Substitutions in a Minibinder Directed at a HyaD/HybD-Family Hydrogenase Maturation Endopeptidase

The target was a HyaD/HybD family hydrogenase maturation endopeptidase from a Nitrospinota bacterium, and the sequence used may be one domain of it. Enzymes of this family trim the end of a hydrogenase large subunit during its maturation. The binder was a minibinder of 65 residues. Structures and rankings alike were computed, and nothing here was measured in the laboratory.

Target sequence: MEDRQTWKGRHHGDNKRNQTDALQEAEINASFSVLGIGNILLKDDGAGVRALELLQTRGLPGNIRLVDVGTTIYHTMGIISEAEKLIVLDAVRLDNAPGTVYKFDSEEFKSKIPRKASSHEMGVLDALSILRLSGQNVPEVVIIGVEPKEYGSWGEELSPEVSASVPAMADKAMEQLKSWGAI

Starting design: MEIEPVSRNPALEKEALRLLQEKSETLTLEEIMERLTEYGKSRPDYSEDPLQFALADVADAWNRQ

Predicted structure:
């Protein structure tokens, strides 16, 4: 994977380009990661991983890490702490209609989501708290979620409602990456 | 671009699901994980990391049913 700086061109040869070079270098060197979370053997619980797989097919540049967390978010703590900006793809239970797609920053997620909204061994919020308490870097986080329908029994297939929403999850991830200047 | 840490092996995930669905009434979790490990190691495409992913999926799925 290439972590090459990309020199952002100056506006029409404007002489003011130099004062933005340090800011541009920081943005170019910003570490961007997208995590897919969930258990693909529990139907809609795997929606985050499925959205990650779809996002992969869109040919993202090499400065963006795509990480399959599966069920072991604690084992990815190093990757999380290395990121400056992080997207999390996950199933999120808020009792809305199945297939509803959400987008929260970490503060919105913390304030609106019960601790058990994610059904994984350790949720994103727990991971961020551990990093903060240990004095490690805590990235800017955007959570892109989907309301699950079926996740209490074993199976690989997403429900129709959730399956139909996976493309929207990938679209929102692309939009966020564009907003950050990562793509 | 590749998904980190390694790509999953779909055959391992399918076998994991089969074992859960067909053997959960007669085998313990440990026995199911042993069978998945034997299956994975017997494959010509055997690699430790995709096997560990599938084993983690099985353990989590078992504990959350």
């Amino acid at each position: 994977m290439e972590d090459r700086q990309t020199w952002k061109g100056r506006h029409h040869g404007d002489n003011k380009r130099n004062q933005t070079d340090a800011l541009q270098e920081a943005e170019i060197n910003a570490s961007f990661s997208v995590l897919g979370i969930g258990n693909i053997l529990l139907k809609d619980d795997g929606a985050g991983v499925r959205a990650l797989e779809l996002l992969q097919t869109r040919g993202l540049p090499g400065n963006i890490r795509l990480v399959d967390v599966g069920t072991t978010i604690y084992h990815t703590m190093g990757i999380i702490s290395e990121a400056e900006k992080l997207i999390v793809l996950d199933a999120v239970r808020l009792d809305n209609a199945p297939g509803t797609v959400y987008k929260f920053d970490s503060e919105e997620f913390k304030s609106k989501i019960p601790r058990k909204a994610s059904s994984h061994e350790m949720g994103v919020l727990d991971a961020l708290s551990i990093l903060r308490l240990s004095g490690q870097n805590v990235p800017e986080v955007v959570i892109i979620g989907v309301e699950p329908k079926e996740y209490g029994s074993w199976g690989e297939e997403l429900s129709p409602e959730v399956s139909a929403s996976v493309p929207a999850m990938a679209d929102k991830a692309m939009e966020q990456l564009k907003s950050w200047g990562a793509i | 671009m590749e998904i980190e840490p390694v790509s999953r092996n779909p055959a391992l995930e399918k076998e994991a699901l089969r074992l859960l669905q067909e053997k959960s009434e007669t085998l313990t979790l440990e026995e199911i994980m042993e069978r998945l490990t034997e299956y994975g190691k017997s494959r010509p495409d055997y690699s430790e990391d995709p096997l560990q992913f599938a084993l983690a999926d099985v353990a989590d799925a078992w504990n959350r049913q």

In its modelled pose, the starting design laid its N-terminal loop along the target strand Leu66-Val67-Asp68. Binder Ile3 sat among target Leu52, Gln56 and that strand, while binder Glu4 formed a salt bridge with target Arg65 and binder Arg8 formed another with target Asp68. The first helix placed Leu17, Leu20 and Gln21 against target Trp154, and Glu13 against target Ile40. The third helix covered the target loop from Asn39 to Leu42, with binder Arg64 paired to target Asp45. This was the first working design, the one each mutant had to surpass.

The first mutant carried Met1Asn, Glu13Asn, Ser24Leu and Ala61Val, and it ranked far worse than the working design, which was kept. Met1 had rested on target Leu60 and Leu66, Glu13 on Ile40, and Ser24 on Trp154, while Ala61 had touched Leu42 and hydrogen-bonded to Trp154 through its backbone. The model placed none of the replacements reliably, so new contacts cannot be read. Polar Asn probably suited the greasy surface under residue 1 poorly, but the substitutions were not separated.

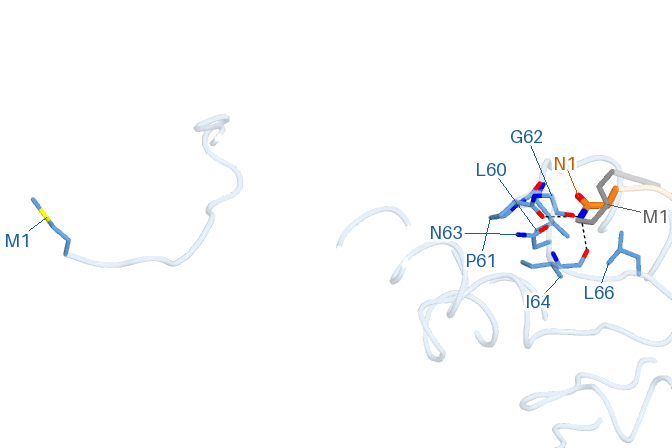
Close-up of Met1Asn, with the old side chain gray, the new one orange and target residues, including Leu60, Ile64 and Leu66, blue. Dashes in these pictures mark polar contacts in a single prediction; a bond that most other predictions lack is treated as absent in the text.

Ile3Gln, Ala16Ser, Leu20Asn and Asp60Leu made up the next mutant, which was far inferior by the score; the working design stood. Ile3 had been buried against target Leu52, Leu66 and Val67, and Leu20 against Trp154. Asp60 had hydrogen-bonded to Asn39, although it also lay near the like-charged Asp45. No dependable pose was predicted for the mutant. Polar side chains at 3 and 20 may have cost greasy contact, a reading that leaves the shares of the other changes open.

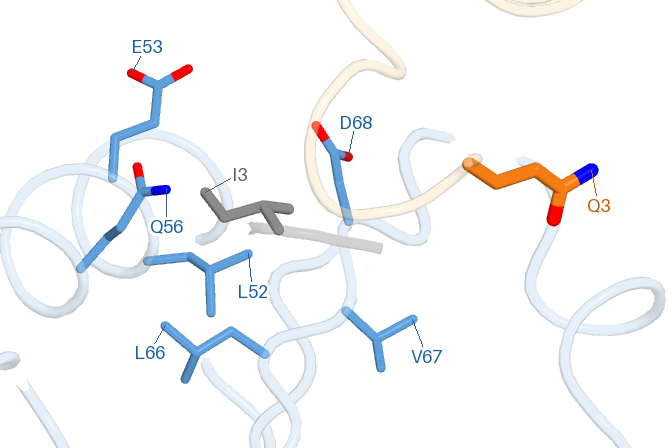
Close-up of Ile3Gln, the variant laid onto the earlier design's pose, with target Leu52, Gln56, Leu66 and Val67.

Next came Glu2Tyr with Asp57Thr, again ranking far worse, and neither was carried forward. At position 57 little changed: the backbone hydrogen bond to target Asn39 and the contact with Leu41 both survived. Tyr2 only grazed Arg65 and Leu66. Elsewhere, the backbone bond from Met1 to target Gln56 disappeared, as did one between Glu4 and Asp68. A loosened N-terminal loop is a possible cause, but the contacts do not settle it.

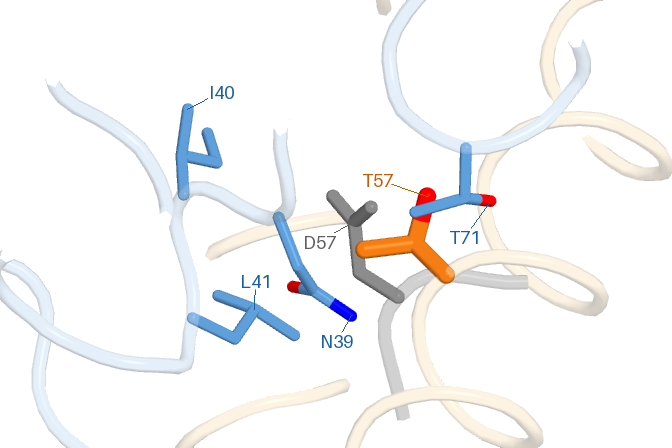
Close-up of Asp57Thr, with target Asn39, Ile40, Leu41 and Thr71.

The mutant with Glu13His, Lys14Tyr, Leu20Glu and Arg64Lys was also far inferior by the score, leaving the working design unchanged. Glu13 had lain on Ile40, Lys14 had made a backbone hydrogen bond to Glu156, and Arg64 had joined a salt bridge with Asp45. The new side chains had no trustworthy placement. Charged Glu in place of Leu20, beside the aromatic Trp154, is one plausible source of trouble among several.

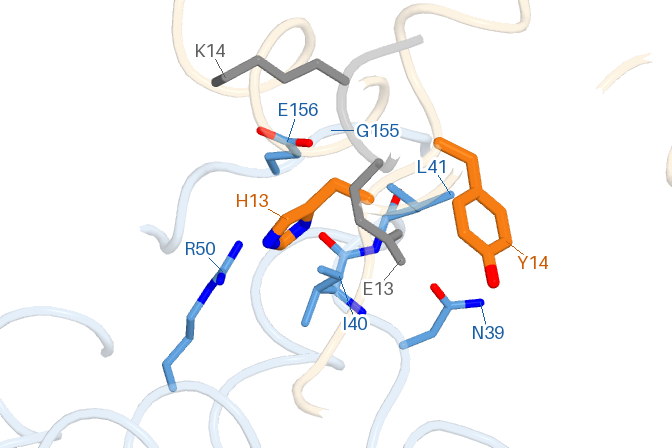
Close-up of Glu13His and Lys14Tyr, the variant laid onto the earlier design's pose, with target Ile40, Leu41, Gly155 and Glu156.

Pro5Val, Gln21Glu, Gln52Glu and Phe53His were then combined, and the mutant ranked level with the working design, which was retained. Val5 gained contact with target Val67 and Ile79, whereas Glu21 lost the side-chain hydrogen bond to the backbone of Trp154. His53 still lay on Asp68, as Phe53 had, and residue 52 had no steady contact before or after. The gain at 5 may have offset the loss at 21.

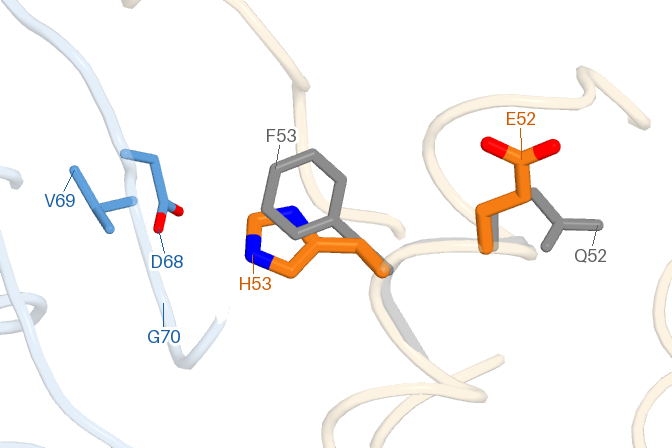
Close-up of Phe53His and Gln52Glu, with target Asp68, Val69 and Gly70.

With Glu4Leu, Arg8Thr, Leu20Met and Arg64Tyr, the next mutant ranked far worse and was set aside. Leu4 gave up the salt bridge with target Arg65 and the backbone bonds to the strand. Thr8 kept a hydrogen bond to Asp68 but not the salt bridge, and Tyr64 reached Leu42 and Gly152 without pairing with Asp45. Met20 still covered Trp154. The loss of charge pairing is the likeliest common thread.

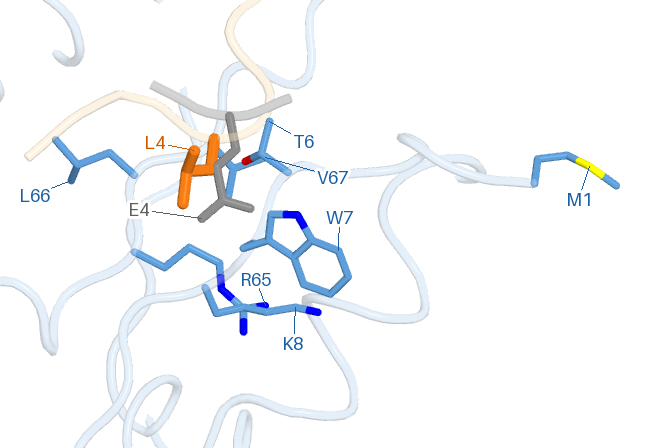
Close-up of Glu4Leu, with target Arg65, Leu66 and Val67.

A mutant with only Lys14His and Ala61Ile proved far inferior by the score, so the working design remained. Lys14 had used its backbone to bond with target Glu156; Ala61 had fitted against Leu42 and bonded, also through its backbone, to Trp154. Neither new residue was placed with confidence. The bulkier Ile may have been too large for the space beside Leu42, though Lys14His could equally have contributed.

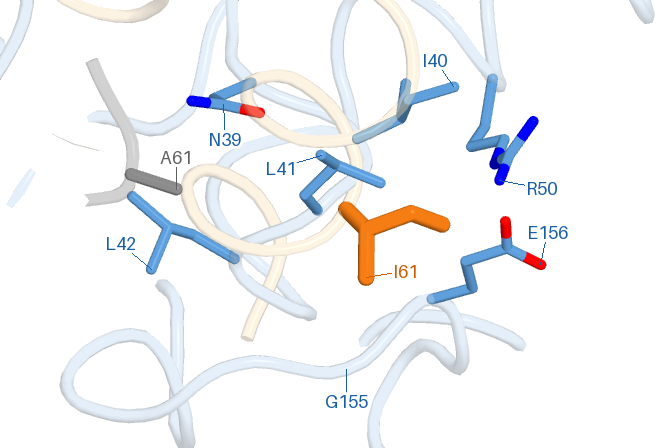
Close-up of Ala61Ile, the variant laid onto the earlier design's pose, with target Leu41, Leu42, Gly155 and Glu156.

Ile3Val and Asp60Glu followed, and this mutant too ranked far worse, with neither substitution kept. Glu60 preserved the hydrogen bond to target Asn39, the contact with Thr71 and the closeness to Asp45. Val3, by contrast, had no steady contact with the target. Glu2 took up a salt bridge with Arg65 as Glu4 lost its own. The modelled disturbance therefore lay in the N-terminal loop, but its cause is not evident from the contacts.

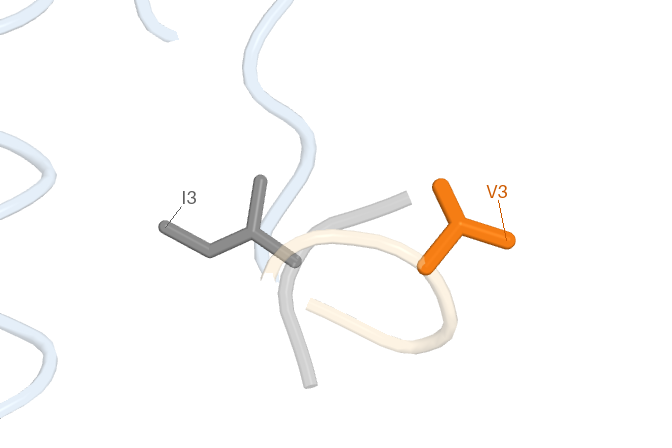
Close-up of Ile3Val, the old binder laid onto the new pose, with no target residue close enough to be drawn.

Glu4Trp, Arg8Phe, Ala16Gly and Leu17Met formed a mutant that was far inferior by the score and did not replace the working design. Glu4 and Arg8 had supplied the salt bridges to target Arg65 and Asp68, and Leu17 had lain against Trp154, Gly155 and Glu156. The pose was not predicted reliably. Aromatic side chains cannot replace those charge pairs, which may explain part of the result.

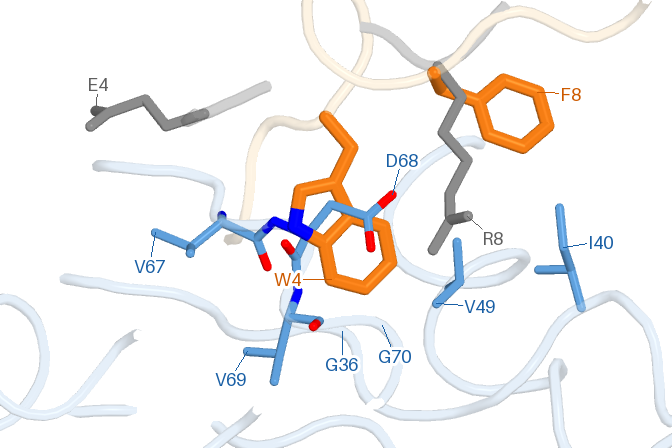
Close-up of Glu4Trp and Arg8Phe, the variant laid onto the earlier design's pose, with target Ile40, Val67, Asp68 and Val69.

The mutant bearing Arg8Asp, Leu20Val, Ser24Gln and Trp62Ser ranked far worse, and the working design carried on. Arg8 had paired with target Asp68, while Leu20 and Ser24 had rested on Trp154 and Trp62 had only brushed it. None of the new side chains was confidently positioned. Asp8 would have set a negative charge near negative Asp68, probably an unfavorable exchange.

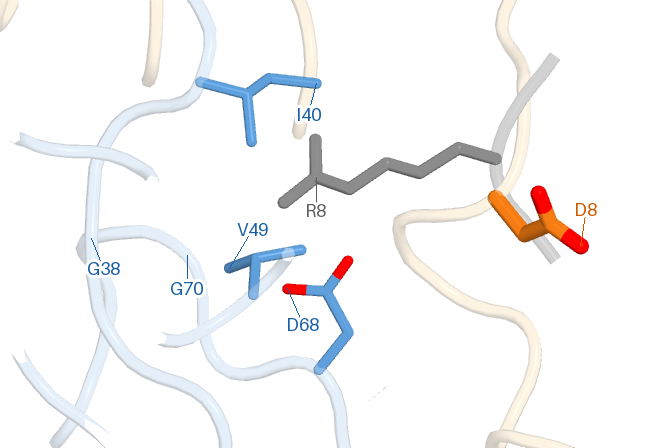
Close-up of Arg8Asp, with target Ile40, Val49, Asp68 and Gly70.

Met1Phe, Ala56Met, Asp57Asn and Gln65Leu gave another far inferior mutant by the score, and none was adopted. Phe1 shifted to Gly62, away from Leu60 and Leu66. Met56 gained contact with Thr72 and His75, Leu65 spread over Leu42 and Trp154, and Asn57 kept its backbone bond to Asn39. However, the hydrogen bonds from Gln21 and Ala61 to Trp154 were lost. Greater greasy contact evidently did not make up for whatever was disturbed.

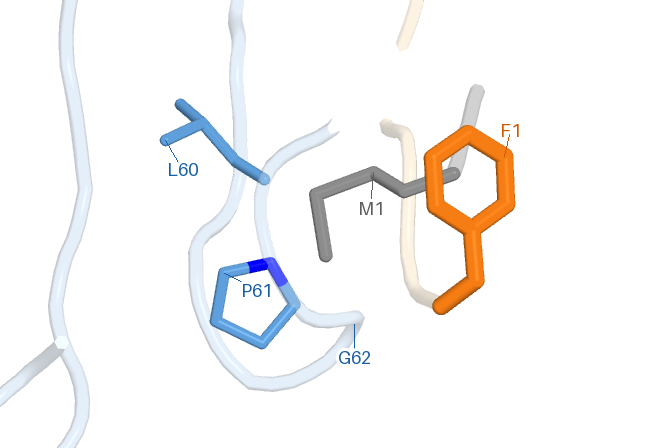
Close-up of Met1Phe, the old binder laid onto the new pose, with target Leu60, Pro61 and Gly62.

Ile3Phe was paired with Ala56Glu, and this mutant ranked better; both substitutions entered the working design. Phe3 left the strand and lay only loosely near target Arg65 and Glu82, and Met1 lost its backbone bond to Gln56. Glu56, where Ala had made little contact, hydrogen-bonded to Thr72 and His75. Those polar partners suit Glu and may account for the gain, although the pair was never split.

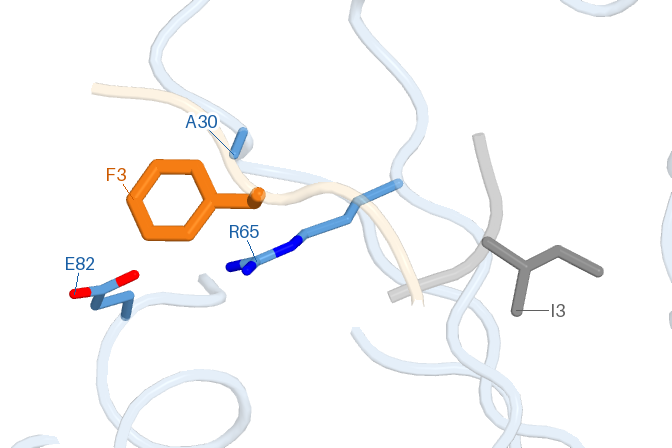
Close-up of Ile3Phe, the old binder laid onto the new pose, with target Ala30, Arg65 and Glu82.

Upon that design were placed Glu2Ile, Val6Gly, Glu13Tyr and Asn63Asp, and the mutant was again superior by the score, becoming the working design. Ile2 settled against target Thr76 and Ile79, where Glu2 had held no steady contact. Tyr13 covered Leu41 as well as Ile40. Gly6 touched the target only lightly, and Asp63 not steadily. Phe3 now shared backbone hydrogen bonding with Asp68, and Pro5 bonded to Gln56 through its backbone. Greasier side chains at 2 and 13 probably helped.

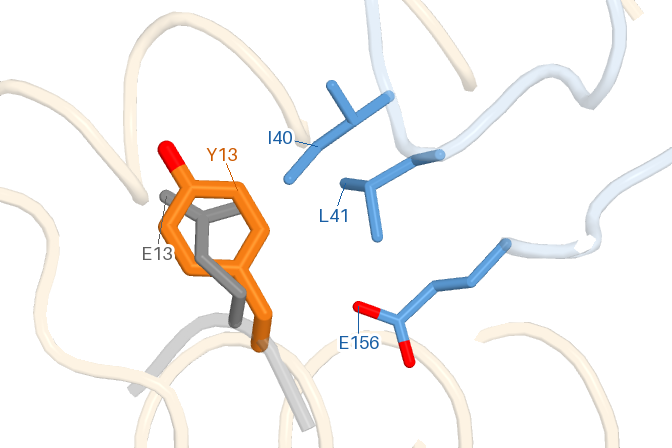
Close-up of Glu13Tyr, with target Ile40, Leu41 and Glu156.

Arg8Tyr and Leu17Tyr were tested together on the new working design, and the mutant ranked far worse. Tyr8 still lay on Ile40 but had no salt bridge with Asp68. Tyr17 held Trp154 and Gly155 but not Glu156, and the hydrogen bonds from Gln21 and Ala61 to Trp154 vanished. Loss of the positive charge at 8 is a reasonable partial explanation. The working design was left as it was.

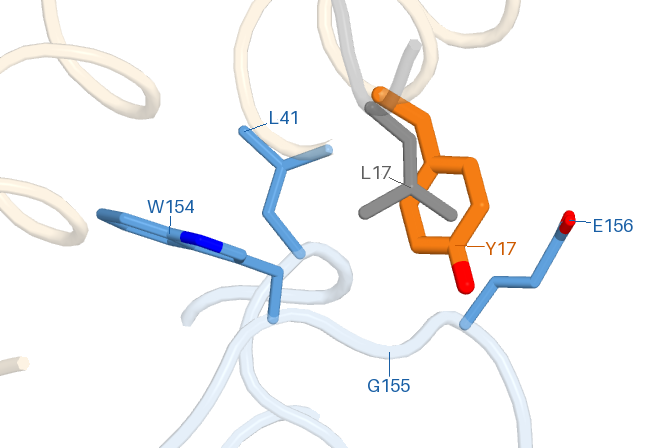
Close-up of Leu17Tyr, with target Leu41, Trp154, Gly155 and Glu156.

The last mutant, Arg8Lys with Leu17Lys, was inferior by the score, though not by the widest margin, and was not adopted. Lys8 retained both the salt bridge with target Asp68 and the contact with Ile40. Lys17 merely skimmed Glu156 and no longer covered Trp154, and Gln21 lost its hold there too. Replacing greasy Leu17 with a charged side chain is the likelier weakness.

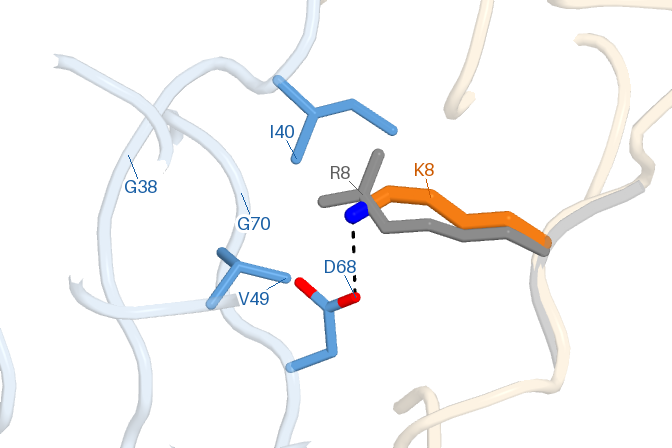
Close-up of Arg8Lys, with target Gly38, Ile40, Val49, Asp68 and Gly70.

The best design overall was therefore the mutant that added Glu2Ile, Val6Gly, Glu13Tyr and Asn63Asp to Ile3Phe and Ala56Glu. It ranked far better than the starting design, and its interface was predicted with confidence.

Final design: MIFEPGSRNPALYKEALRLLQEKSETLTLEEIMERLTEYGKSRPDYSEDPLQFALEDVADAWDRQ

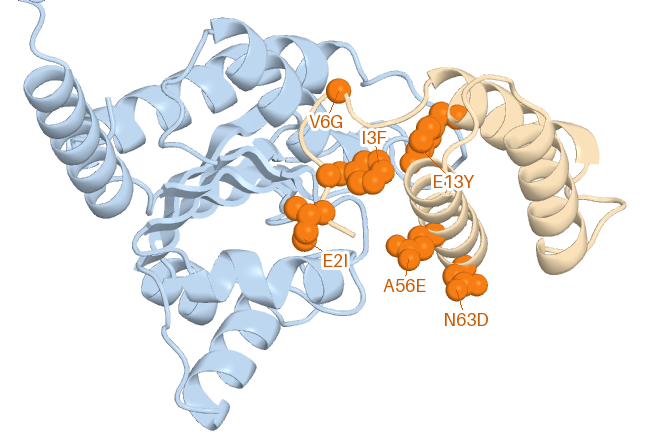
The whole final complex, target pale blue and binder pale orange, with the side chains that differ from the starting design as orange spheres.

Taken together, the predictions favor a binder that meets this target with greasy patches framed by charge pairs. Substitutions always came in groups, so each lesson is provisional. Against target Trp154, Leu was favored at binder positions 17 and 20; polar, charged and even other greasy replacements appeared only in mutants that ranked worse. Gln21 added a hydrogen bond there, yet Glu was tolerated in one mutant. Tyr13 suited target Ile40 and Leu41, whereas Asn and His did not appear in any improved design. Ile2 suited Thr76 and Ile79, and Glu56 suited Thr72 and His75.

Arg8 and Arg64 are best kept to face Asp68 and Asp45; Lys8 preserved the modelled salt bridge, but its mutant still fell short. Small Ala61 is the safer choice beside Leu42, since Val and Ile both came in far weaker-ranked mutants. Asp60 is likewise best left alone, although Glu60 kept its contacts. Position 3 remains puzzling: Phe was part of an improvement despite giving up much of the contact Ile had made. What the predictions advise against is removing the positive charge opposite Asp68, putting charge against Trp154, or assuming that added contact alone will improve the ranking.